Engineer: A loop tyrosine stands out at this site on bacterial D-lyxose ketol-isomerase, nestled against the binder's helices and tail.

The target is: MKRSEINRSIREALDFLAEHRFPLPEWATWTPPMWNRHGEECREIRDNALGWDVTDFGKGNFSREGLTLFTIRNGNPARDRKTYCEKIMFVREGQVTPIHFHWHKMEDIINRGGGDLCMKLWKADQKERMTETPCTFQVDGITTTLRAGEILRLRPGQSITFEPYMYHTFWAEGGDCLAGEVSTVNDDTADNRFHEPLGRYPQIEEDEAAEYLLCNEYSLQK

The starting minibinder is: MKYSKKELLKKAFKAFEEYYKSGKKELDLEKIKENFPDFDKLSNKDKYFAEQFMIFLFQYGKKFPYPEEDLGFWAKKFKREIRRF

Computed backbone of the complex, before any changes:
């Protein structure tokens, strides 16, 4: 992705969050020079990888496959006792998050407003293959069963709970969607199992100066 | 069978290096795995991350040789880049 695309995507997400009256921490809008003014008092933010992430999943087509999200809080088993994570996601209409599961993370995904959040789900077998086994999960605490790959539609205020080893993909319909995630501790370096092979690792093309740091960029300022 | 993350990436790096030295121009994970003793005995998670590292090395290996002493550099770069997925 280009840096200009990342900067624009975060600006659009901030506008969408404001439209939905969802305030973020003050540091969500800090520029790179402002981060340099803050040291050890921001240790939790840097060490637990809080903040922005903007990704095309290495697919090279952000508008079709991509996600803009902000990790508001997260634990770190090596450093603290926090056992939970909260994210807010700007899911653009028709923008798909690729099929993946987590080995350890249990999560709720919540439609916080805007369009509908659409999902497909599959149970993984012991060889981590997608199966045709019916999927059973909770929608707002209500036990729900769907056929594998059947579309689940979450309207604003609805949520799903699903356990590890559940393949999922999601996108928004009927407008952009503000989606929340509440989960156990999140580790994007070790706990994401994408179904399709990652064919390309993205690099950021620095076509303009960064307006915001991504959650994996706090150490790169040196 | 379970390796430390460092040992897993070291074995994947050596398996890729043997494949790369053979002059192959295309990614063939099954051929690379032939150079990884006991690959089939790995946990599913270790298999997944070993394969992801091999794919990563292939994308960069076309431009740079990989002496074994460079493992630390490539492992660190891999961890940073995989987070963006």
């Amino acid at each position: 992705m280009k840096r200009s695309e990342i900067n624009r995507s975060i600006r659009e997400a901030l506008d969408f969050l404001a439209e939905h009256r969802f305030p973020l921490p003050e540091w969500a809008t800090w520029t790179p020079p402002m981060w340099n003014r803050h040291g050890e008092e921001c240790r939790e933010i840097r060490d637990n990888a809080l903040g922005w992430d903007v990704t095309d999943f290495g697919k090279g087509n952000f508008s079709r496959e991509g996600l803009t999200l902000f990790t508001i809080r997260n634990g770190n088993p090596a450093r603290d006792r926090k056992t939970y994570c909260e994210k807010i996601m700007f899911v653009r209409e028709g923008q798909v998050t690729p099929i993946h599961f987590h080995w350890h993370k249990m999560e709720d995904i919540i439609n916080r407003g805007g369009g509908d959040l659409c999902m497909k789900l599959w149970k993984a077998d012991q060889k981590e293959r997608m199966t045709e086994t019916p999927c059973t999960f909770q929608v707002d605490g209500i036990t729900t069963t769907l056929r594998a790959g059947e579309i689940l539609r979450l309207r604003p205020g609805q949520s799903i709970t699903f356990e590890p080893y559940m393949y999922h993909t999601f996108w928004a319909e009927g407008g952009d969607c503000l989606a929340g995630e509440v989960s156990t501790v999140n580790d994007d370096t070790a706990d994401n199992r994408f179904h399709e092979p990652l064919g390309r690792y993205p690099q950021i093309e620095e076509d303009e100066a960064a307006e915001y740091l991504l959650c994996n960029e706090y150490s790169l300022q040196k | 069978m379970k390796y430390s993350k460092k040992e897993l990436l070291k074995k994947a790096f050596k398996a890729f290096e043997e494949y790369y030295k053979s002059g192959k121009k295309e990614l063939d994970l099954e051929k690379i795995k032939e150079n990884f003793p006991d690959f089939d005995k790995l946990s599913n998670k270790d298999k997944y991350f070993a394969e992801q590292f091999m794919i990563f090395l292939f994308q960069y290996g076309k431009k740079f040789p990989y002496p074994e002493e460079d493992l630390g550099f490539w492992a660190k770069k891999f961890k940073r880049e995989i987070r963006r997925f």

Analyst: That tyrosine is Y201. Edits are all in the binder, and residues numbered above 85 are the target's. Nothing here is measured; every structure and outcome is a model's prediction.

Engineer: Is binding impaired by I82V/R84N?

Analyst: Yes, predicted binding is impaired. In the binder's tail, V82 keeps isoleucine's contacts with T189 and Y201. R84 hydrogen-bonds to target V54 and T55 and lies against P202, I204 and N216, whereas asparagine reaches only N216. That lost reach may be responsible, though neither edit is isolated.

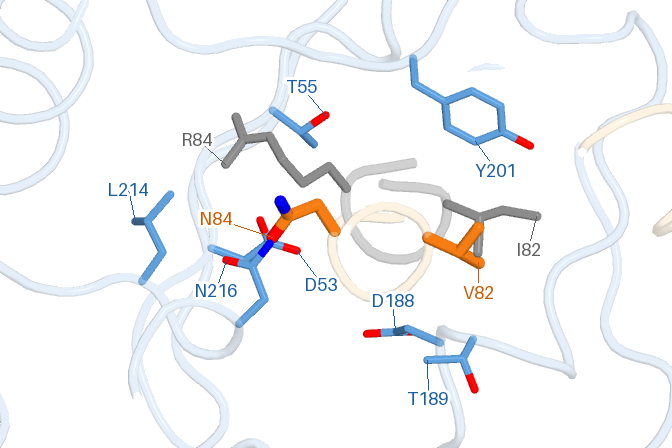
I82V/R84N near target D53, T55, T189 and N216, with old side chains gray, new ones orange and target residues blue. The close-ups each come from a single predicted structure, whose polar contacts are dashed; the description keeps to bonds found in a majority of the models.

Engineer: Does Q52K tend to improve or spoil binding?

Analyst: It spoils predicted binding badly. Q52, on helix 3, touches L198 and hydrogen-bonds to Y201 through both backbone and side chain. With lysine, no reliable pose emerges, perhaps because a charge cannot replace that neutral amide.

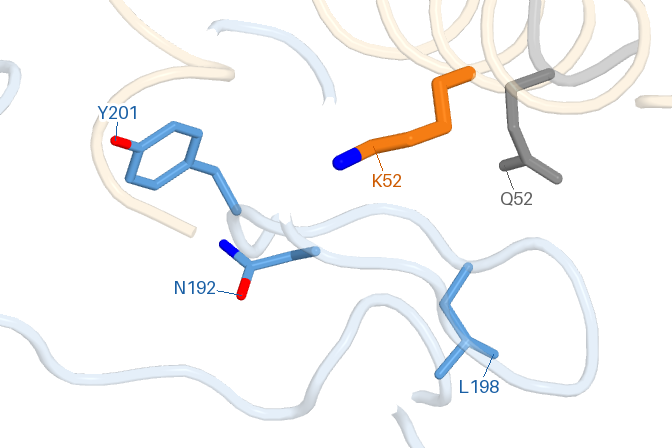
Q52K beside target N192, L198 and Y201.

Engineer: Does Y48I/I55F improve recognition of the target?

Analyst: No, modelled recognition worsens sharply. On helix 3, Y48 rests against W103 and R193 and bonds to F194's backbone, while I55 only grazes P197 through G199. The variant has no convincing placement. Losing tyrosine's ring and hydroxyl could explain that, but so could phenylalanine's bulk.

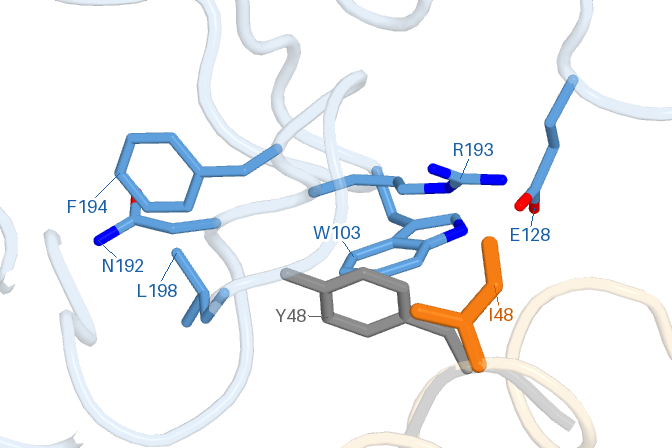
Y48I, overlaid on the earlier pose, near target W103, R193 and F194.

Engineer: Is K45Q an improvement over the starting design?

Analyst: Yes, a predicted improvement, and it becomes the current lead. This helix 3 glutamine keeps lysine's packing against W103 and its hydrogen bonds to H104 and A190's backbone, but no longer packs against A190. Binder K5 gains a salt bridge to D187. A neutral amide may suit this spot better than a charge.

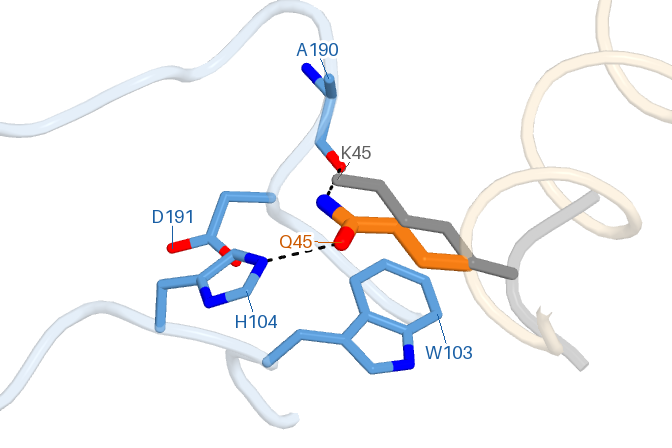
K45Q among target W103, H104 and A190.

Engineer: Does binding survive F85I intact?

Analyst: Yes, and it is predicted to improve, so F85I joins the current lead. The terminal phenylalanine lies against target F57, F194, L198, Y201 and P202. The pose shifts with isoleucine, which keeps F57 and F194, reaches T97, H100 and N192, and bonds through its backbone to K87 and D188. Binder R83 moves into phenylalanine's former place. The smaller, branched side chain seems to let the tail reseat.

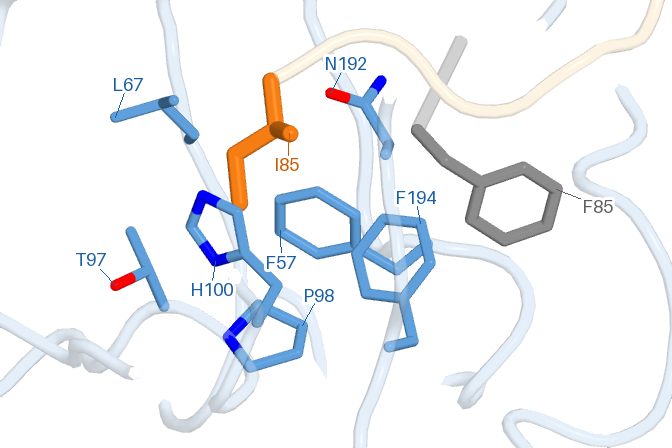
F85I, with the old binder overlaid on the new pose, near target F57, T97, H100 and F194.

Engineer: Characterise the effect of Q45Y/Y48D.

Analyst: Very unfavourable: predicted binding suffers, and no dependable pose remains. Both original residues lean on W103 and hydrogen-bond nearby. Tyrosine may crowd position 45, and aspartate cannot supply Y48's aromatic surface, but their effects are inseparable here.

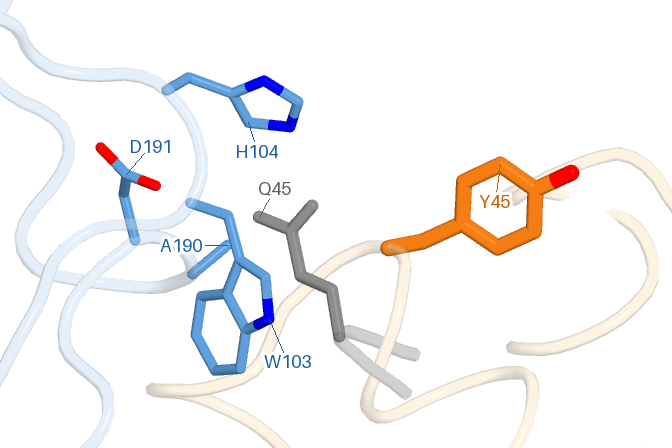
Q45Y, overlaid on the earlier pose, near target W103, H104 and A190.

Engineer: Is binding impaired by E81N?

Analyst: No, it is preserved in the model, and the current lead stands. On helix 4, either residue merely brushes Y201 and P202, so the charge probably matters little.

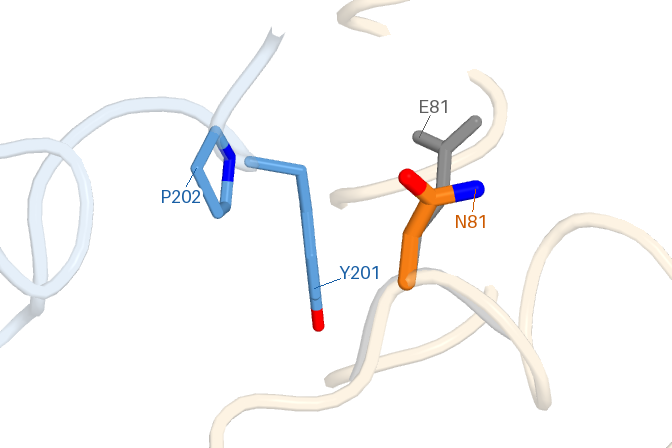
E81N beside target Y201 and P202.

Engineer: Does Q52M help or spoil binding?

Analyst: It tends to spoil predicted binding. Methionine keeps the backbone bond to Y201 and packs against it, but loses the side-chain hydrogen bond. Binder I55, Y60 and I82 also gain contact with Y201, apparently without compensating. Together with Q52K, this suggests the amide matters.

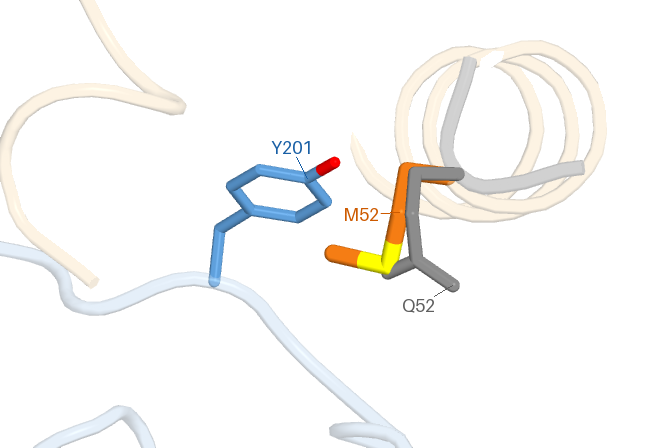
Q52M beside target Y201.

Engineer: Does Q45H confer improved recognition?

Analyst: No, computed recognition is much worse. Histidine retains W103 and the bond to A190's backbone but loses the one to H104, and binder I82 and R83 shed contacts. A rigid ring may be unable to bridge both partners.

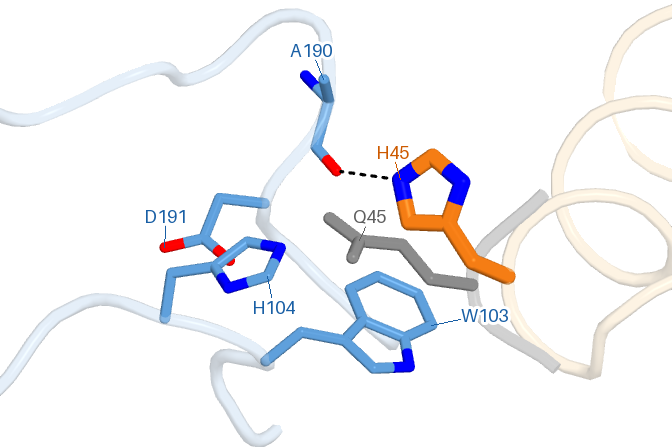
Q45H among target W103, H104 and A190.

Engineer: Is I85D an improvement over the current lead?

Analyst: No, it is a large predicted step backward. Aspartate gives up isoleucine's packing against target F57, T97, H100 and F194, keeping N192 and making a backbone bond to target D53. It also sits near the like charge of D188, so lost nonpolar contact and repulsion probably both contribute.

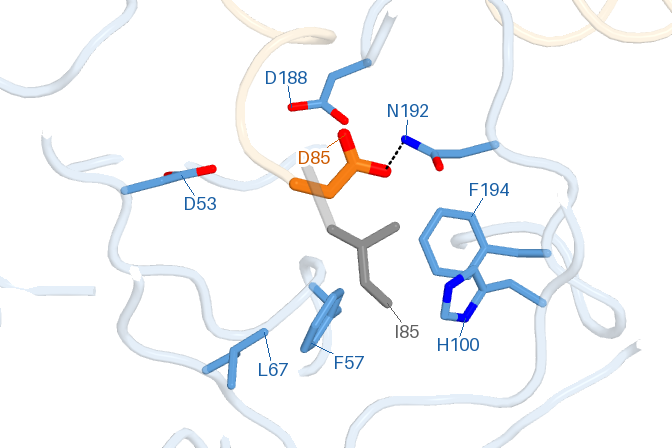
I85D near target D53, F57, D188 and F194.

Engineer: Does binding survive E81A/R83K intact?

Analyst: No, it weakens greatly in the prediction. R83 lies against target F57, F194, L198, Y201 and P202, bonding to the backbones of F57, G199 and R200. Lysine leaves that pocket for T189 and N216, while A81 settles against Y201. The vacated pocket is the likelier cause, though the edits come together.

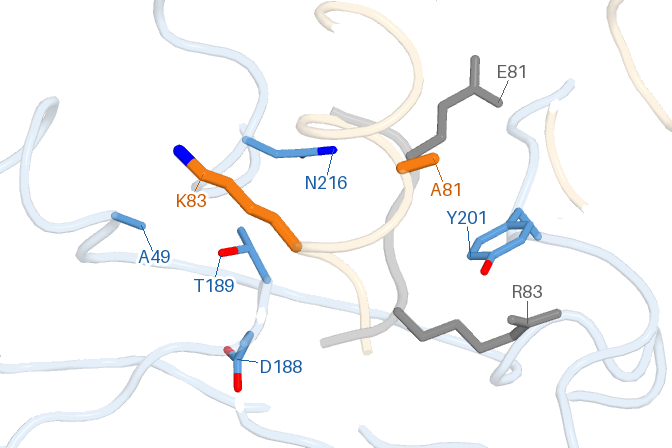
E81A/R83K, with the old binder overlaid on the new pose, near target T189, Y201 and N216.

Engineer: Characterise the effect of R83M.

Analyst: Neutral: predicted binding is essentially unaltered, and the current lead keeps arginine. Methionine loses the hydrogen bonds yet still lies against target F57, L198, Y201 and P202. Filling this largely nonpolar pocket appears to matter more than carrying a charge.

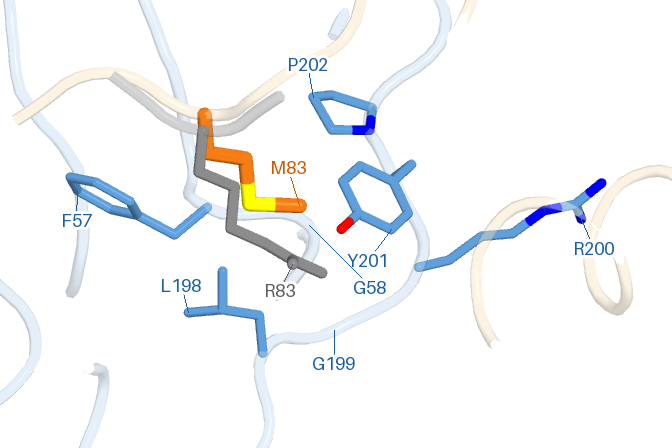
R83M among target F57, L198, Y201 and P202.

Engineer: Is binding impaired by N44K?

Analyst: Yes, severely, according to the model. On helix 3, N44 bonds to Q126's backbone and touches E128. Lysine keeps only the E128 contact and forms no salt bridge despite the opposite charge. The short amide's hydrogen bond seems more valuable.

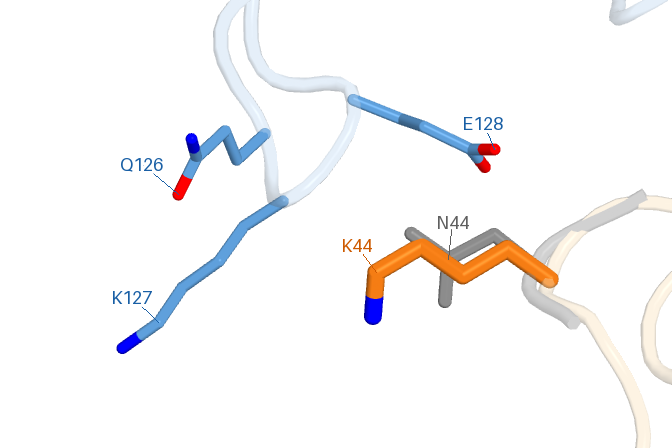
N44K beside target Q126, K127 and E128.

Engineer: Would K5Y improve or spoil binding?

Analyst: It is expected to spoil it. On helix 1, K5 has only light contact with D187 and A190 in the current lead, and tyrosine just skims T189. Losing a positive charge near D187 may hurt, though such faint contacts explain little.

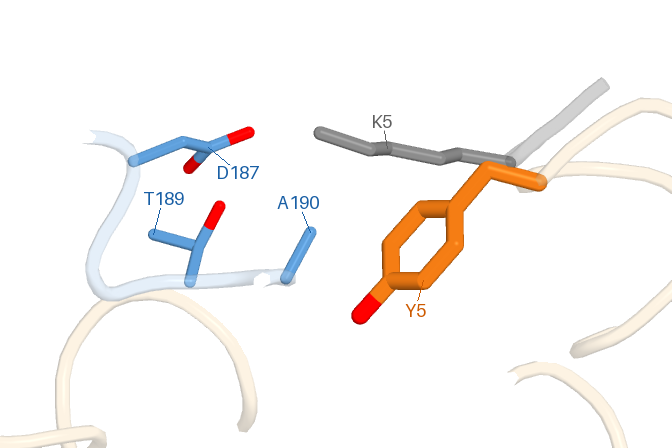
K5Y near target D187, T189 and A190.

Engineer: Does R84L give better recognition?

Analyst: No, predicted recognition falls steeply. R84 lies along target D53, D188, C215 and N216. Leucine moves to N192, F194 and L198, while binder R83 turns toward D53 and N216. An arginine between the aspartates may keep the tail in register.

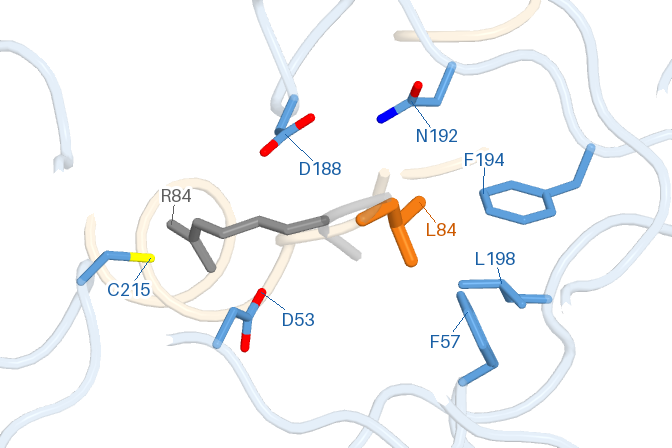
R84L near target D53, D188, F194 and L198.

Engineer: Is Q45K an improvement over the current lead?

Analyst: No, restoring lysine is a major predicted setback. It keeps glutamine's contacts with W103, H104 and A190, so these don't explain the drop. Farther away, binder Q52, I82 and R83 lose contacts, suggesting that position 45 influences how the whole binder sits.

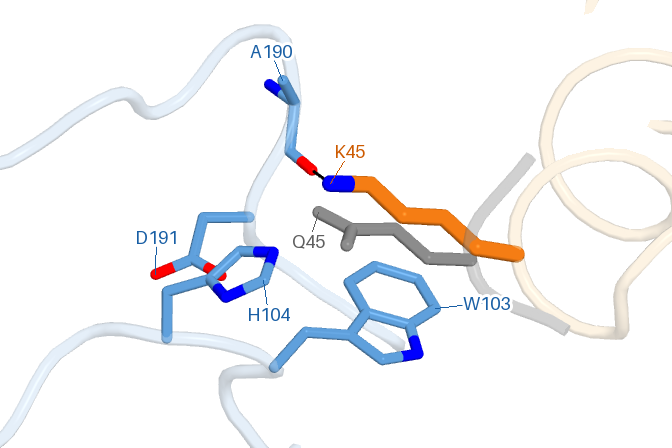
Q45K among target W103, H104 and A190.

Engineer: Does binding survive E69K/I82V intact?

Analyst: Yes, and predicted binding improves, so both edits are carried forward. Loop position 69 makes no lasting target contact with either residue, and V82 touches D188 and T189 just as isoleucine does. The contacts don't explain the gain, and neither edit can take sole credit.

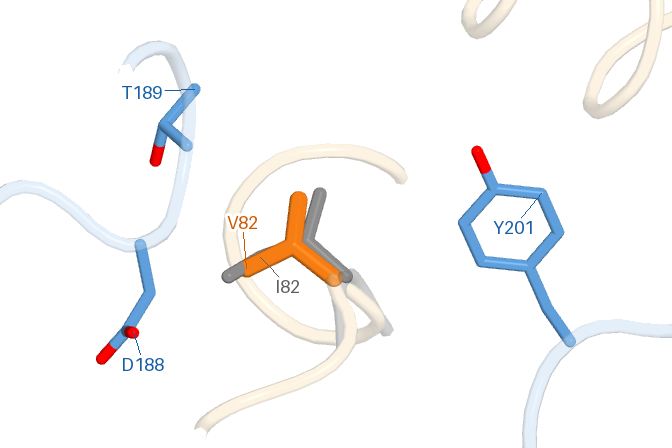
I82V near target D188, T189 and Y201.

Engineer: Which design is best overall?

Analyst: The one carrying K45Q/E69K/I82V/F85I, predicted to bind far better than the start, with a confidently modelled interface.

Its sequence is: MKYSKKELLKKAFKAFEEYYKSGKKELDLEKIKENFPDFDKLSNQDKYFAEQFMIFLFQYGKKFPYPEKDLGFWAKKFKREVRRI

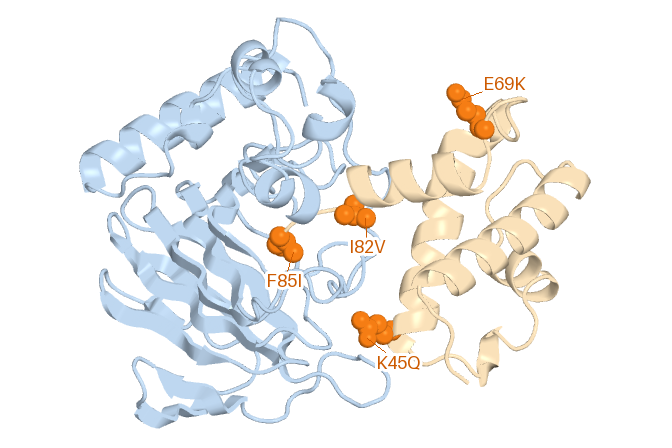
The final complex, with the target pale blue, the binder pale orange and changed side chains as orange spheres.

Engineer: What does this target want from a binder?

Analyst: The predictions favor neutral amides along helix 3: N44 for Q126's backbone, Q45 for W103 and H104, and Q52 for Y201. They also support keeping aromatic Y48 against W103, though it changes only in paired edits, and K5 near D187.

In the tail, they favor arginine or methionine filling the pocket at 83, arginine at 84 between target D53 and D188, and isoleucine at 85 against target F57 and F194. Position 81 tolerates asparagine, and K69 and V82 are supported only as a pair.

They disfavor lysine at 44, 45 or 52, histidine at 45, methionine at 52, tyrosine at 5, leucine at 84 and an acidic side chain at 85.